# Reshaping a nanobody against Arabidopsis RRP4

The nanobody covers a surface of helices, strands and loops on RRP4, an RNA exosome subunit from Arabidopsis thaliana. Charged and nonpolar side chains lie close together across this patch.

Target sequence: MVMRKLQLPLSQTQKVRFERAIERLQSLSSSANSDASVIVTDSIPVNHDDAFLKGHGTSEVDGELLATVCGVVERVDKLVYVRTLRARYKPEVGDIVVGRVIEVAQKRWRVELNFNQDGVLMLSSMNMPDGIQRRRTSVDELNMRNIFVEHDVVCAEVRNFQHDGSLQLQARSQKYGKLEKGQLLKVDPYLVKRSKHHFHYVESLGIDLIIGCNGFIWVGEHVEVRDPMAIDDQKDEEMISSSSTGKEQSHIPLETRQTICRIGNAIRVLSNLGFTVTLEVIMETVNLSNSKNIDIHDMLGSEFHVVVAENEAERRRTKRKK

Starting nanobody sequence: QVQLVESGGGLVQAGGSLRLSCAASGRTFSYYGMAWFRRAPGKEREFVAAITWSGDSTFYTDSVKGRFTISRDHAKNTVSLQMNSLRPEDTAVYYCAAQPYWLETYSEYDYWGQGTRVTVSA

In silico complex, binder last:
């Protein structure tokens, strides 16, 4: 069982409930992105009345066919095999990614993205923090640590592949750049689908969610972008000052921090269960935790994993019947 | 509310070792980033070490890197600071601090212990 491999203790009733939910998910048609996904030691259902051939990533133990690698179960005639999903990111030009700065180098930053090589963000490939940039100067080169330092979390776009195997990034829009006062969550890249929308604003909660194509996900306090084209400010100084925040306040309200952590834990639970991570599924999981009156700390416990698996099975059943 | 109680301070010779402990009590659903700070006589309180609630990441001020190790035990709801190769300049009152609902680059701590005194004699 996935839960035992994650070293989550299950009571006997929780084990039965979880196994029923997984069996139900396996029997449903694939309207979902990863319902055939498995991890090592997952049982792969087969019809024991028919002959089958064991392919790559499978092994038979005690009459059960088990996955020996992580991936997607595929069936071709009698052959059952697991198509390995890469644990590492497979980049495409234009991908929105989230990464962690690992080195401040001359004229560039190196960024961890869960790729074979680091991402590289050139000083010339980003908007400067002051917004006044045409060309990068030697002063800008000396002040690179004022922009990003090691361990900073950044959002960027894949621009190109370098000939040395590294991935060239760019951050020339105000939606890219340093991410602060939130959580970075790392899920396997196959749990994230490329879509038209990777930047999400959850308005009811005041939260930004960035789902990187590399499986790195950011959850943070919503950051309002000041409109640089707002020149209509004759008598609006009081309105502008009332909308200007954060100048003297570094403190984040406890409620906002709780919300960020709850969303982060929802993502962690979905990742542990191997479910595709989308805004819809994340928020359903958050709502489920609230409706079940589950404390943020308890979300990583065995019961909530079972509850989420049960809910996903029901969600897919309902969606299929429509 | 969270309450933090430090222990393990005392007098030690230079080059010796001490292990500080901080026991946290309160709400069970809190995600505490934990840190140690210290205040030497006549000086401002300074950061020493921090650990994320998961234990995956640790942070140290430069003057203690390689000598001090922060760790935590979720079962006992404690955080510890192993201090090796102690120097007289490590003499201070050491404070445990907690940030519930930990966030990246958020360095404010909401809960503080009363402190435990560490004296390192030459």
């Amino acid at each position: 069982m996935v839960m035992r491999k994650l070293q989550l203790p299950l009571s006997q009733t929780q084990k039965v409930r979880f196994e029923r939910a997984i069996e139900r998910l396996q029997s449903l048609s694939s309207s979902a992105n990863s319902d055939a996904s498995v991890i090592v030691t997952d049982s792969i259902p087969v019809n024991h009345d028919d002959a089958f051939l064991k392919g790559h990533g499978t092994s038979e133990v005690d009459g059960e066919l088990l996955a020996t690698v992580c991936g997607v179960v595929e069936r071709v005639d009698k052959l059952v095999y697991v198509r390995t999903l890469r644990a590492r990111y497979k980049p495409e030009v234009g991908d929105i990614v989230v990464g962690r700065v690992i080195e401040v180098a001359q004229k560039r930053w190196r960024v961890e993205l869960n790729f074979n090589q680091d991402g590289v963000l050139m000083l010339s490939s980003m908007n400067m923090p002051d917004g006044i940039q045409r060309r990068r100067t030697s002063v800008d080169e000396l002040n690179m640590r004022n922009i990003f330092v090691e361990h900073d979390v950044v959002c960027a776009e894949v621009r190109n592949f370098q000939h040395d195997g590294s991935l060239q990034l760019q951050a020339r829009s105000q939606k890219y750049g340093k991410l602060e006062k939130g959580q970075l969550l790392k899920v396997d890249p196959y749990l994230v689908k490329r879509s038209k929308h990777h930047f999400h604003y959850v308005e009811s909660l005041g939260i930004d969610l960035i789902i990187g194509c590399n499986g790195f996900i950011w959850v943070g306090e919503h950051v309002e972008v000041r409109d640089p084209m707002a020149i209509d400010d004759q008598k609006d100084e009081e309105m502008i000052s009332s909308s200007s925040t954060g100048k003297e306040q570094s403190h984040i309200p406890l409620e906002t921090r709780q919300t960020i952590c709850r969303i982060g834990n929802a993502i962690r639970v979905l990742s542990n269960l191997g479910f595709t991570v989308t805004l819809e599924v994340i928020m359903e999981t958050v709502n489920l935790s609230n409706s079940k009156n589950i404390d943020i700390h308890d979300m990583l416990g065995s019961e909530f994993h079972v509850v989420v698996a049960e809910n996903e099975a029901e969600r897919r059943r309902t969606k299929r019947k429509k | 509310q969270v309450q933090l109680v430090e222990s393990g301070g005392g007098l030690v010779q230079a080059g010796g070792s001490l292990r500080l402990s901080c026991a946290a009590s309160g709400r069970t659903f809190s995600y505490y980033g934990m840190a140690w700070f210290r205040r030497a006589p006549g000086k401002e309180r300074e950061f020493v070490a921090a650990i994320t609630w998961s234990g995956d990441s640790t942070f140290y001020t430069d003057s203690v890197k390689g000598r001090f190790t922060i760790s935590r035990d979720h079962a006992k709801n404690t955080v510890s600071l192993q201090m090796n190769s102690l120097r007289p300049e490590d003499t201070a009152v050491y404070y445990c601090a907690a940030q519930p609902y930990w966030l990246e680059t958020y360095s404010e701590y909401d809960y503080w212990g009363q402190g435990t005194r560490v004296t390192v004699s030459a």

Every structure and every change in binding described here is computed, not measured. Residues are numbered sequentially along each chain, rather than by an antibody scheme.

At the start, the binder's CDR3 makes most of the contacts. Its Y101, L103 and Y106 gather around target R257, which forms a salt bridge with binder D110. Binder E104 pairs with target R100, while its backbone hydrogen-bonds to that of target K181 and G182. From CDR1, Y31 reaches target N265, I296 and H297. Each mutant is built on, and compared with, the best design so far, called the incumbent.

## F29W

F29W is flagged as a probable drop in predicted affinity. Neither phenylalanine nor tryptophan makes steady contact with the target from this CDR1 position. Elsewhere, binder Y31 and Y101 leave target I296, and the binder's P100 backbone loses its hydrogen bond to target R257. New hydrogen bonds, from binder Y31 to target H297 and binder E108 to target H251, seem not to compensate. The larger ring may disturb the loops indirectly, and F29 stays.

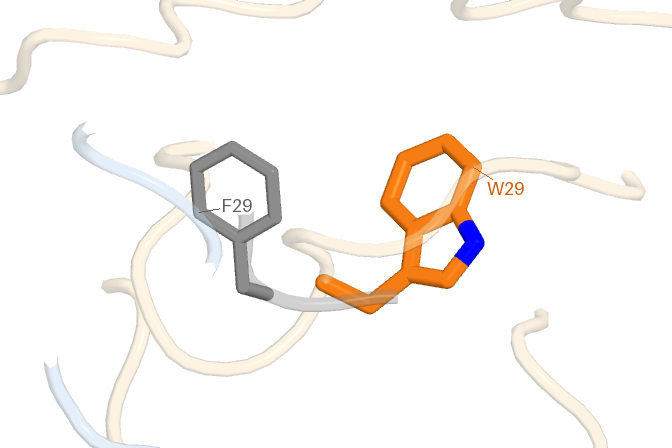
F29W, with the old binder laid onto the new pose and no target residue near enough to draw; close-ups show old side chains in gray, new ones in orange and target residues in blue. These views use one predicted model apiece and draw its polar contacts as dashes; a bond that most other predictions lack is treated as absent in the text.

## T52S/E104F

For T52S/E104F, predicted binding holds about steady versus the incumbent. Binder position 52, in CDR2, makes no lasting contact in either form. In CDR3, F104 gives up the salt bridge to target R100 but rests against target D152, V153 and W218, keeping its backbone hydrogen bonds. Binder Y106 also loses its hydrogen bond to target H251. The new packing may roughly repay the lost polar contacts. The starting design remains the incumbent.

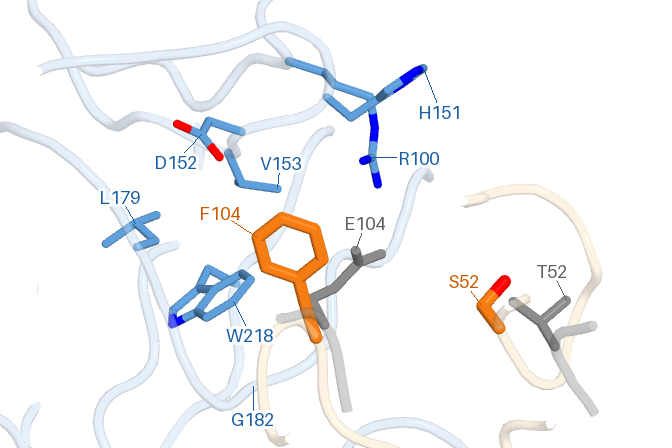
T52S/E104F, with target residues including R100, D152, V153 and W218.

## D56E/F59Y/E104F/Y111H

D56E/F59Y/E104F/Y111H on the binder sends predicted binding far down. The mutant cannot be placed reliably on the target, so contacts offer no explanation. Binder D56 and F59 in CDR2 and Y111 in CDR3 have no steady partners in the incumbent. Since E104F is tolerated in the previous mutant, the other substitutions or their combination are the likelier cause. The set is discarded.

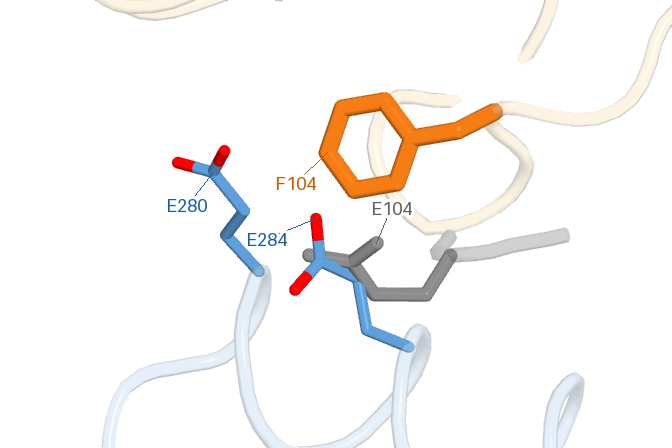
E104F, with the old binder laid onto the new pose and target E280 and E284 drawn.

## S57E/T105D

With S57E/T105D, the binder is expected to hold the target far less avidly. In the incumbent, S57 in CDR2 has no stable contact, and T105 in CDR3 hydrogen-bonds to the backbone of target K181. The mutant has no dependable pose. An aspartate next to binder E104 might crowd negative charge into the loop, but neither substitution is tested alone. The incumbent stands.

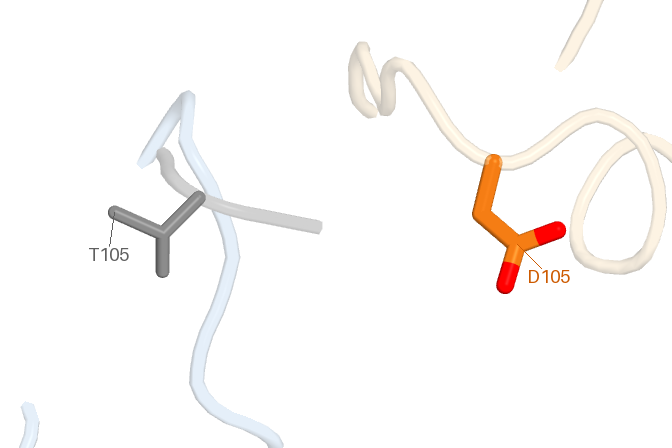
T105D, with the old binder overlaid on the new pose and no target residue close enough to show.

## W53D/S57E/E104F/T105G

Introduced into the binder, W53D/S57E/E104F/T105G gives a predicted affinity that is greatly improved, and this mutant becomes the incumbent. Binder F104 lies against target R100, H151, D152, V153 and W218, with its backbone pairing intact. The salt bridge to target R100 now comes from binder E57. Binder G105 only grazes target E180 and K181, giving up the threonine's hydrogen bond, and binder W102 loses its backbone bond to target Q183. Position 53 in CDR2 has no steady contact before or after.

A plausible reading is a division of labour: phenylalanine covers a partly nonpolar patch while CDR2 takes over the charge pairing. Both S57E and E104F have appeared without a gain, so the credit belongs to the combination.

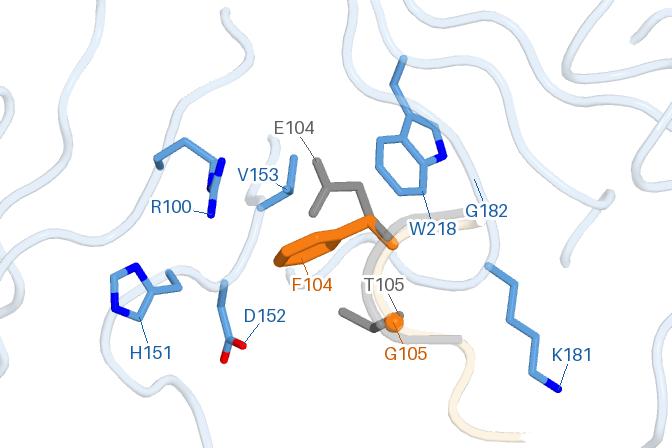
E104F/T105G, with target residues including R100, H151, V153, K181 and W218.

## Y31D/D53W/E57S

Y31D/D53W/E57S registers a large fall in predicted affinity. It removes the binder's Y31, which sits against target C261, I296 and H297 and hydrogen-bonds to N265. It also reverts binder positions 53 and 57, removing the acid that pairs with target R100. Either lost interaction could matter, but the new pose is too uncertain to interpret. The substitutions are dropped.

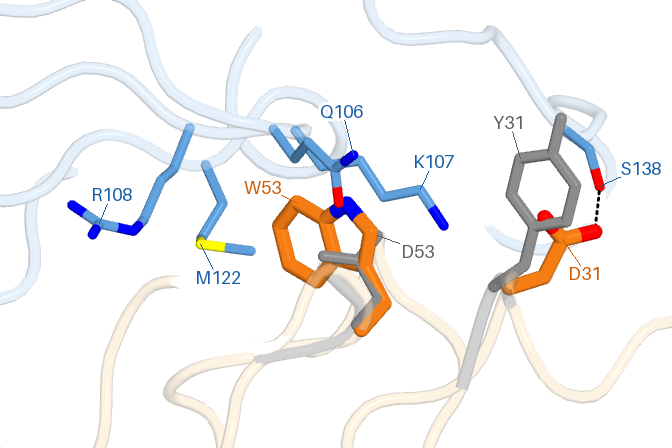
Y31D/D53W, with the old binder laid onto the new pose and target Q106, K107, R108, M122 and S138 drawn.

## R27H/Y101T/D110E

Under R27H/Y101T/D110E, modelled binding deteriorates sharply versus the incumbent. Beforehand, binder Y101 spans target L254, R257, Q258, C261, I296 and H297, binder D110 pairs with target R257, and R27 in CDR1 has no steady partner. Threonine is probably too small to replace the ring, and a longer acid may misalign the salt bridge. With no trustworthy pose, both ideas remain conjecture. The incumbent is unchanged.

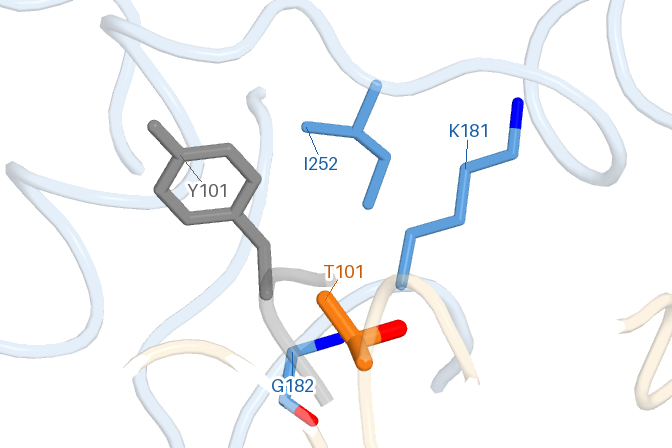
Y101T, with the old binder overlaid on the new pose and target K181, G182 and I252 drawn.

## T52D/F59Y/Y111S

T52D/F59Y/Y111S on the binder nudges predicted binding slightly up, making this the new incumbent. None of the new side chains touches the target steadily, and the faint contact of binder F59 with target H151 disappears. A salt bridge does form elsewhere, between binder R27 and target D298. The small gain may therefore be indirect, and it cannot be assigned to any one substitution.

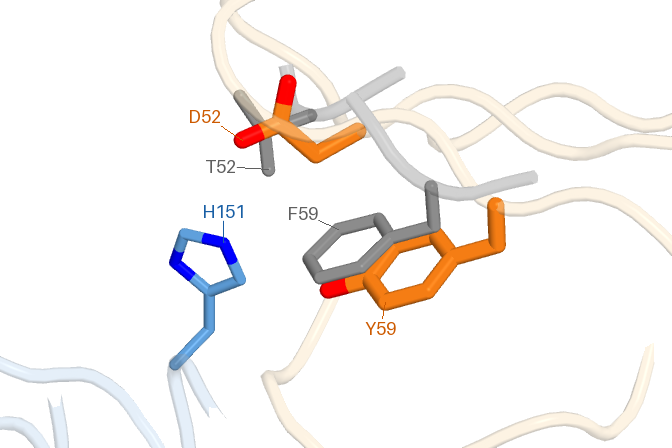
T52D/F59Y, with target H151.

## E57Y/P100E/S107D

With E57Y/P100E/S107D, the binder is predicted to bind much as before. Binder Y57 exchanges the salt bridge for packing against target R100 and H151. In CDR3, E100 keeps the backbone hydrogen bond to target R257 and meets target L254, while D107 merely brushes target Q249.

Binder Y59 now rests on target H151, but binder R27 loses its salt bridge, and framework K65 approaches the similarly charged target R145. Gains and losses may cancel, and the mutant is not kept.

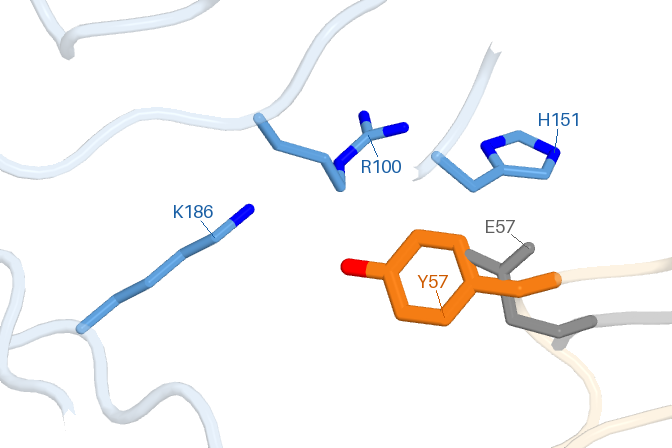
E57Y, with target R100, H151 and K186.

## D52S/E57H

Introduced into the binder, D52S/E57H gives a computed affinity that is compromised. Binder H57 leans on target R100 without the salt bridge, and binder position 52 still has no steady partner. Binder Y59 and E108 gain contacts with target H151 and H251, respectively. Histidine's small ring may supply too little packing to replace the charge pair. The incumbent stays.

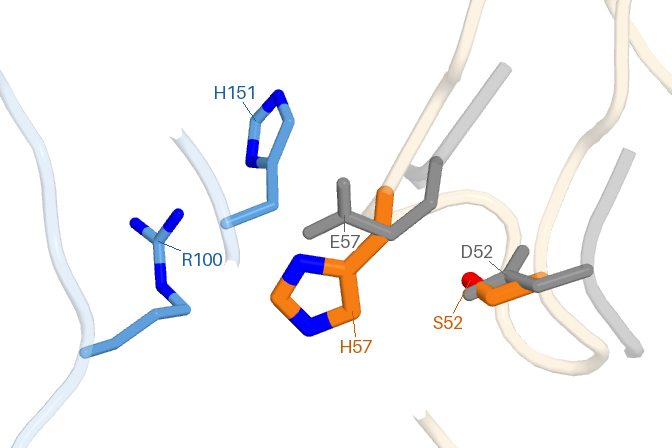
D52S/E57H, with target R100 and H151.

## E57Y/P100S

E57Y/P100S shows a rise in predicted affinity and becomes the incumbent. In place of the salt bridge, binder Y57 again lies against target R100 and H151, and this time it also hydrogen-bonds to target K186. Binder S100 preserves the backbone bond to target R257. Binder Y59 settles on target H151 and binder E108 hydrogen-bonds to target H251, although binder K65 again nears target R145.

Tyrosine may suit this spot because it offers a broad ring and a hydroxyl together. The earlier Y57 mutant differs only in carrying E100 and D107 in place of serines, which suggests that one or both acids offset the benefit.

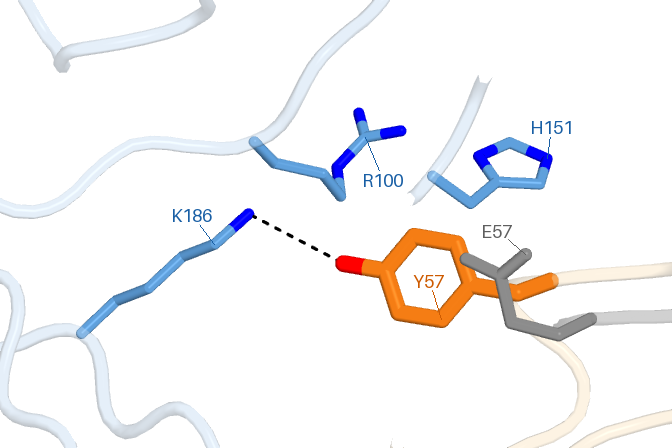
E57Y, drawn beside target R100, H151 and K186.

## D52S/S100Q

After D52S/S100Q, modelled binding stays about level with the incumbent. Binder Q100 keeps the backbone bond to target R257 and adds contact with target L254, while binder E108 lets go of target H251. Binder S52 makes no steady contact. A bond made through the backbone plausibly explains why position 100 accepts different side chains. Neither substitution is carried forward.

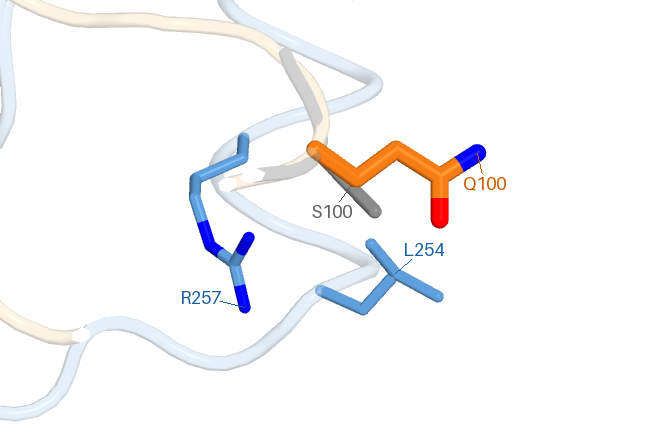
S100Q, with target L254 and R257.

## D52S/S100E/S107D

D52S/S100E/S107D on the binder brings predicted binding slightly down. Like glutamine, binder E100 touches target L254 and retains the bond to target R257. Binder positions 52 and 107 have no stable partners, so the contacts do not explain the dip. The result does fit the earlier hint that E100 and D107 together carry a cost. The incumbent is retained.

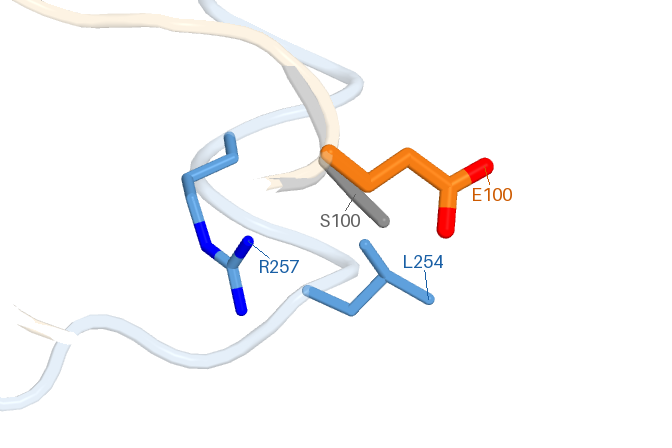
S100E, with target L254 and R257.

## D52S/S100P/Y109W

With D52S/S100P/Y109W, the binder is expected to bind about as avidly as before. The restored proline contacts target L254 and keeps the backbone bond to target R257. Neither binder S52 nor W109 in CDR3 engages the target steadily, though binder Y106 gains contact with target K181. Proline's return at no evident cost suggests that Y57 matters more than S100 in their joint gain. The incumbent holds.

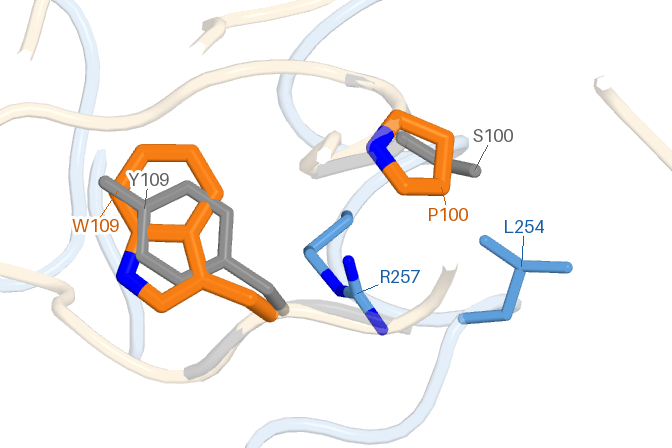
S100P/Y109W, with target L254 and R257.

## The resulting design

The best design overall is the incumbent established by E57Y/P100S. Relative to the start it carries T52D/W53D/S57Y/F59Y/P100S/E104F/T105G/Y111S. Its predicted binding is far better, and its interface is modelled with confidence.

Final sequence: QVQLVESGGGLVQAGGSLRLSCAASGRTFSYYGMAWFRRAPGKEREFVAAIDDSGDYTYYTDSVKGRFTISRDHAKNTVSLQMNSLRPEDTAVYYCAAQSYWLFGYSEYDSWGQGTRVTVSA

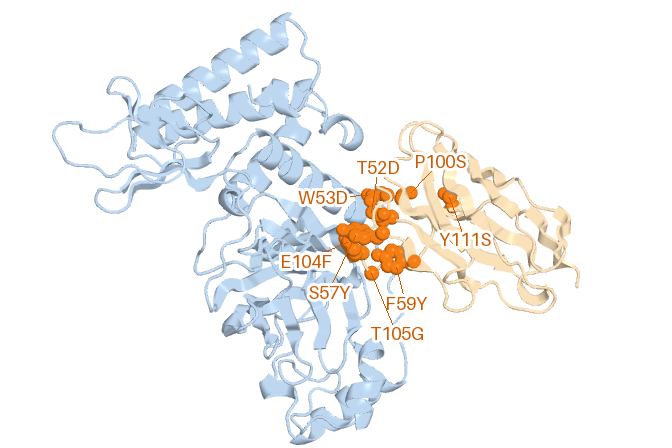
The whole final complex, with the target in pale blue, the binder in pale orange and side chains that differ from the start as orange spheres.

## What this target wants from a binder

The predictions favor aromatic and nonpolar side chains supported by well-placed polar contacts. Binder Y101, L103 and Y106 surround target R257, with binder D110 supplying the opposite charge. Binder F104 covers target V153, L184 and W218 while pairing its backbone with target K181 and G182. It fares best alongside G105, D53 and a residue at binder position 57 that engages target R100, whether glutamate through charge or, in the best design, tyrosine through packing. Binder Y59 rests on target H151, Y31 offers a ring to target C261, I296 and H297, and R27 offers a positive charge to target D298.

Binder position 100 bonds through its backbone and appears to accept serine, proline or glutamine. The predictions disfavor combinations that replace binder Y31 or Y101 with small polar residues, or that put aspartate at 105 or histidine at 57. They lean mildly against paired acids at 100 and 107, and probably against tryptophan at 29. Most of these cautions come from grouped substitutions, so they apply most securely to the combinations tried.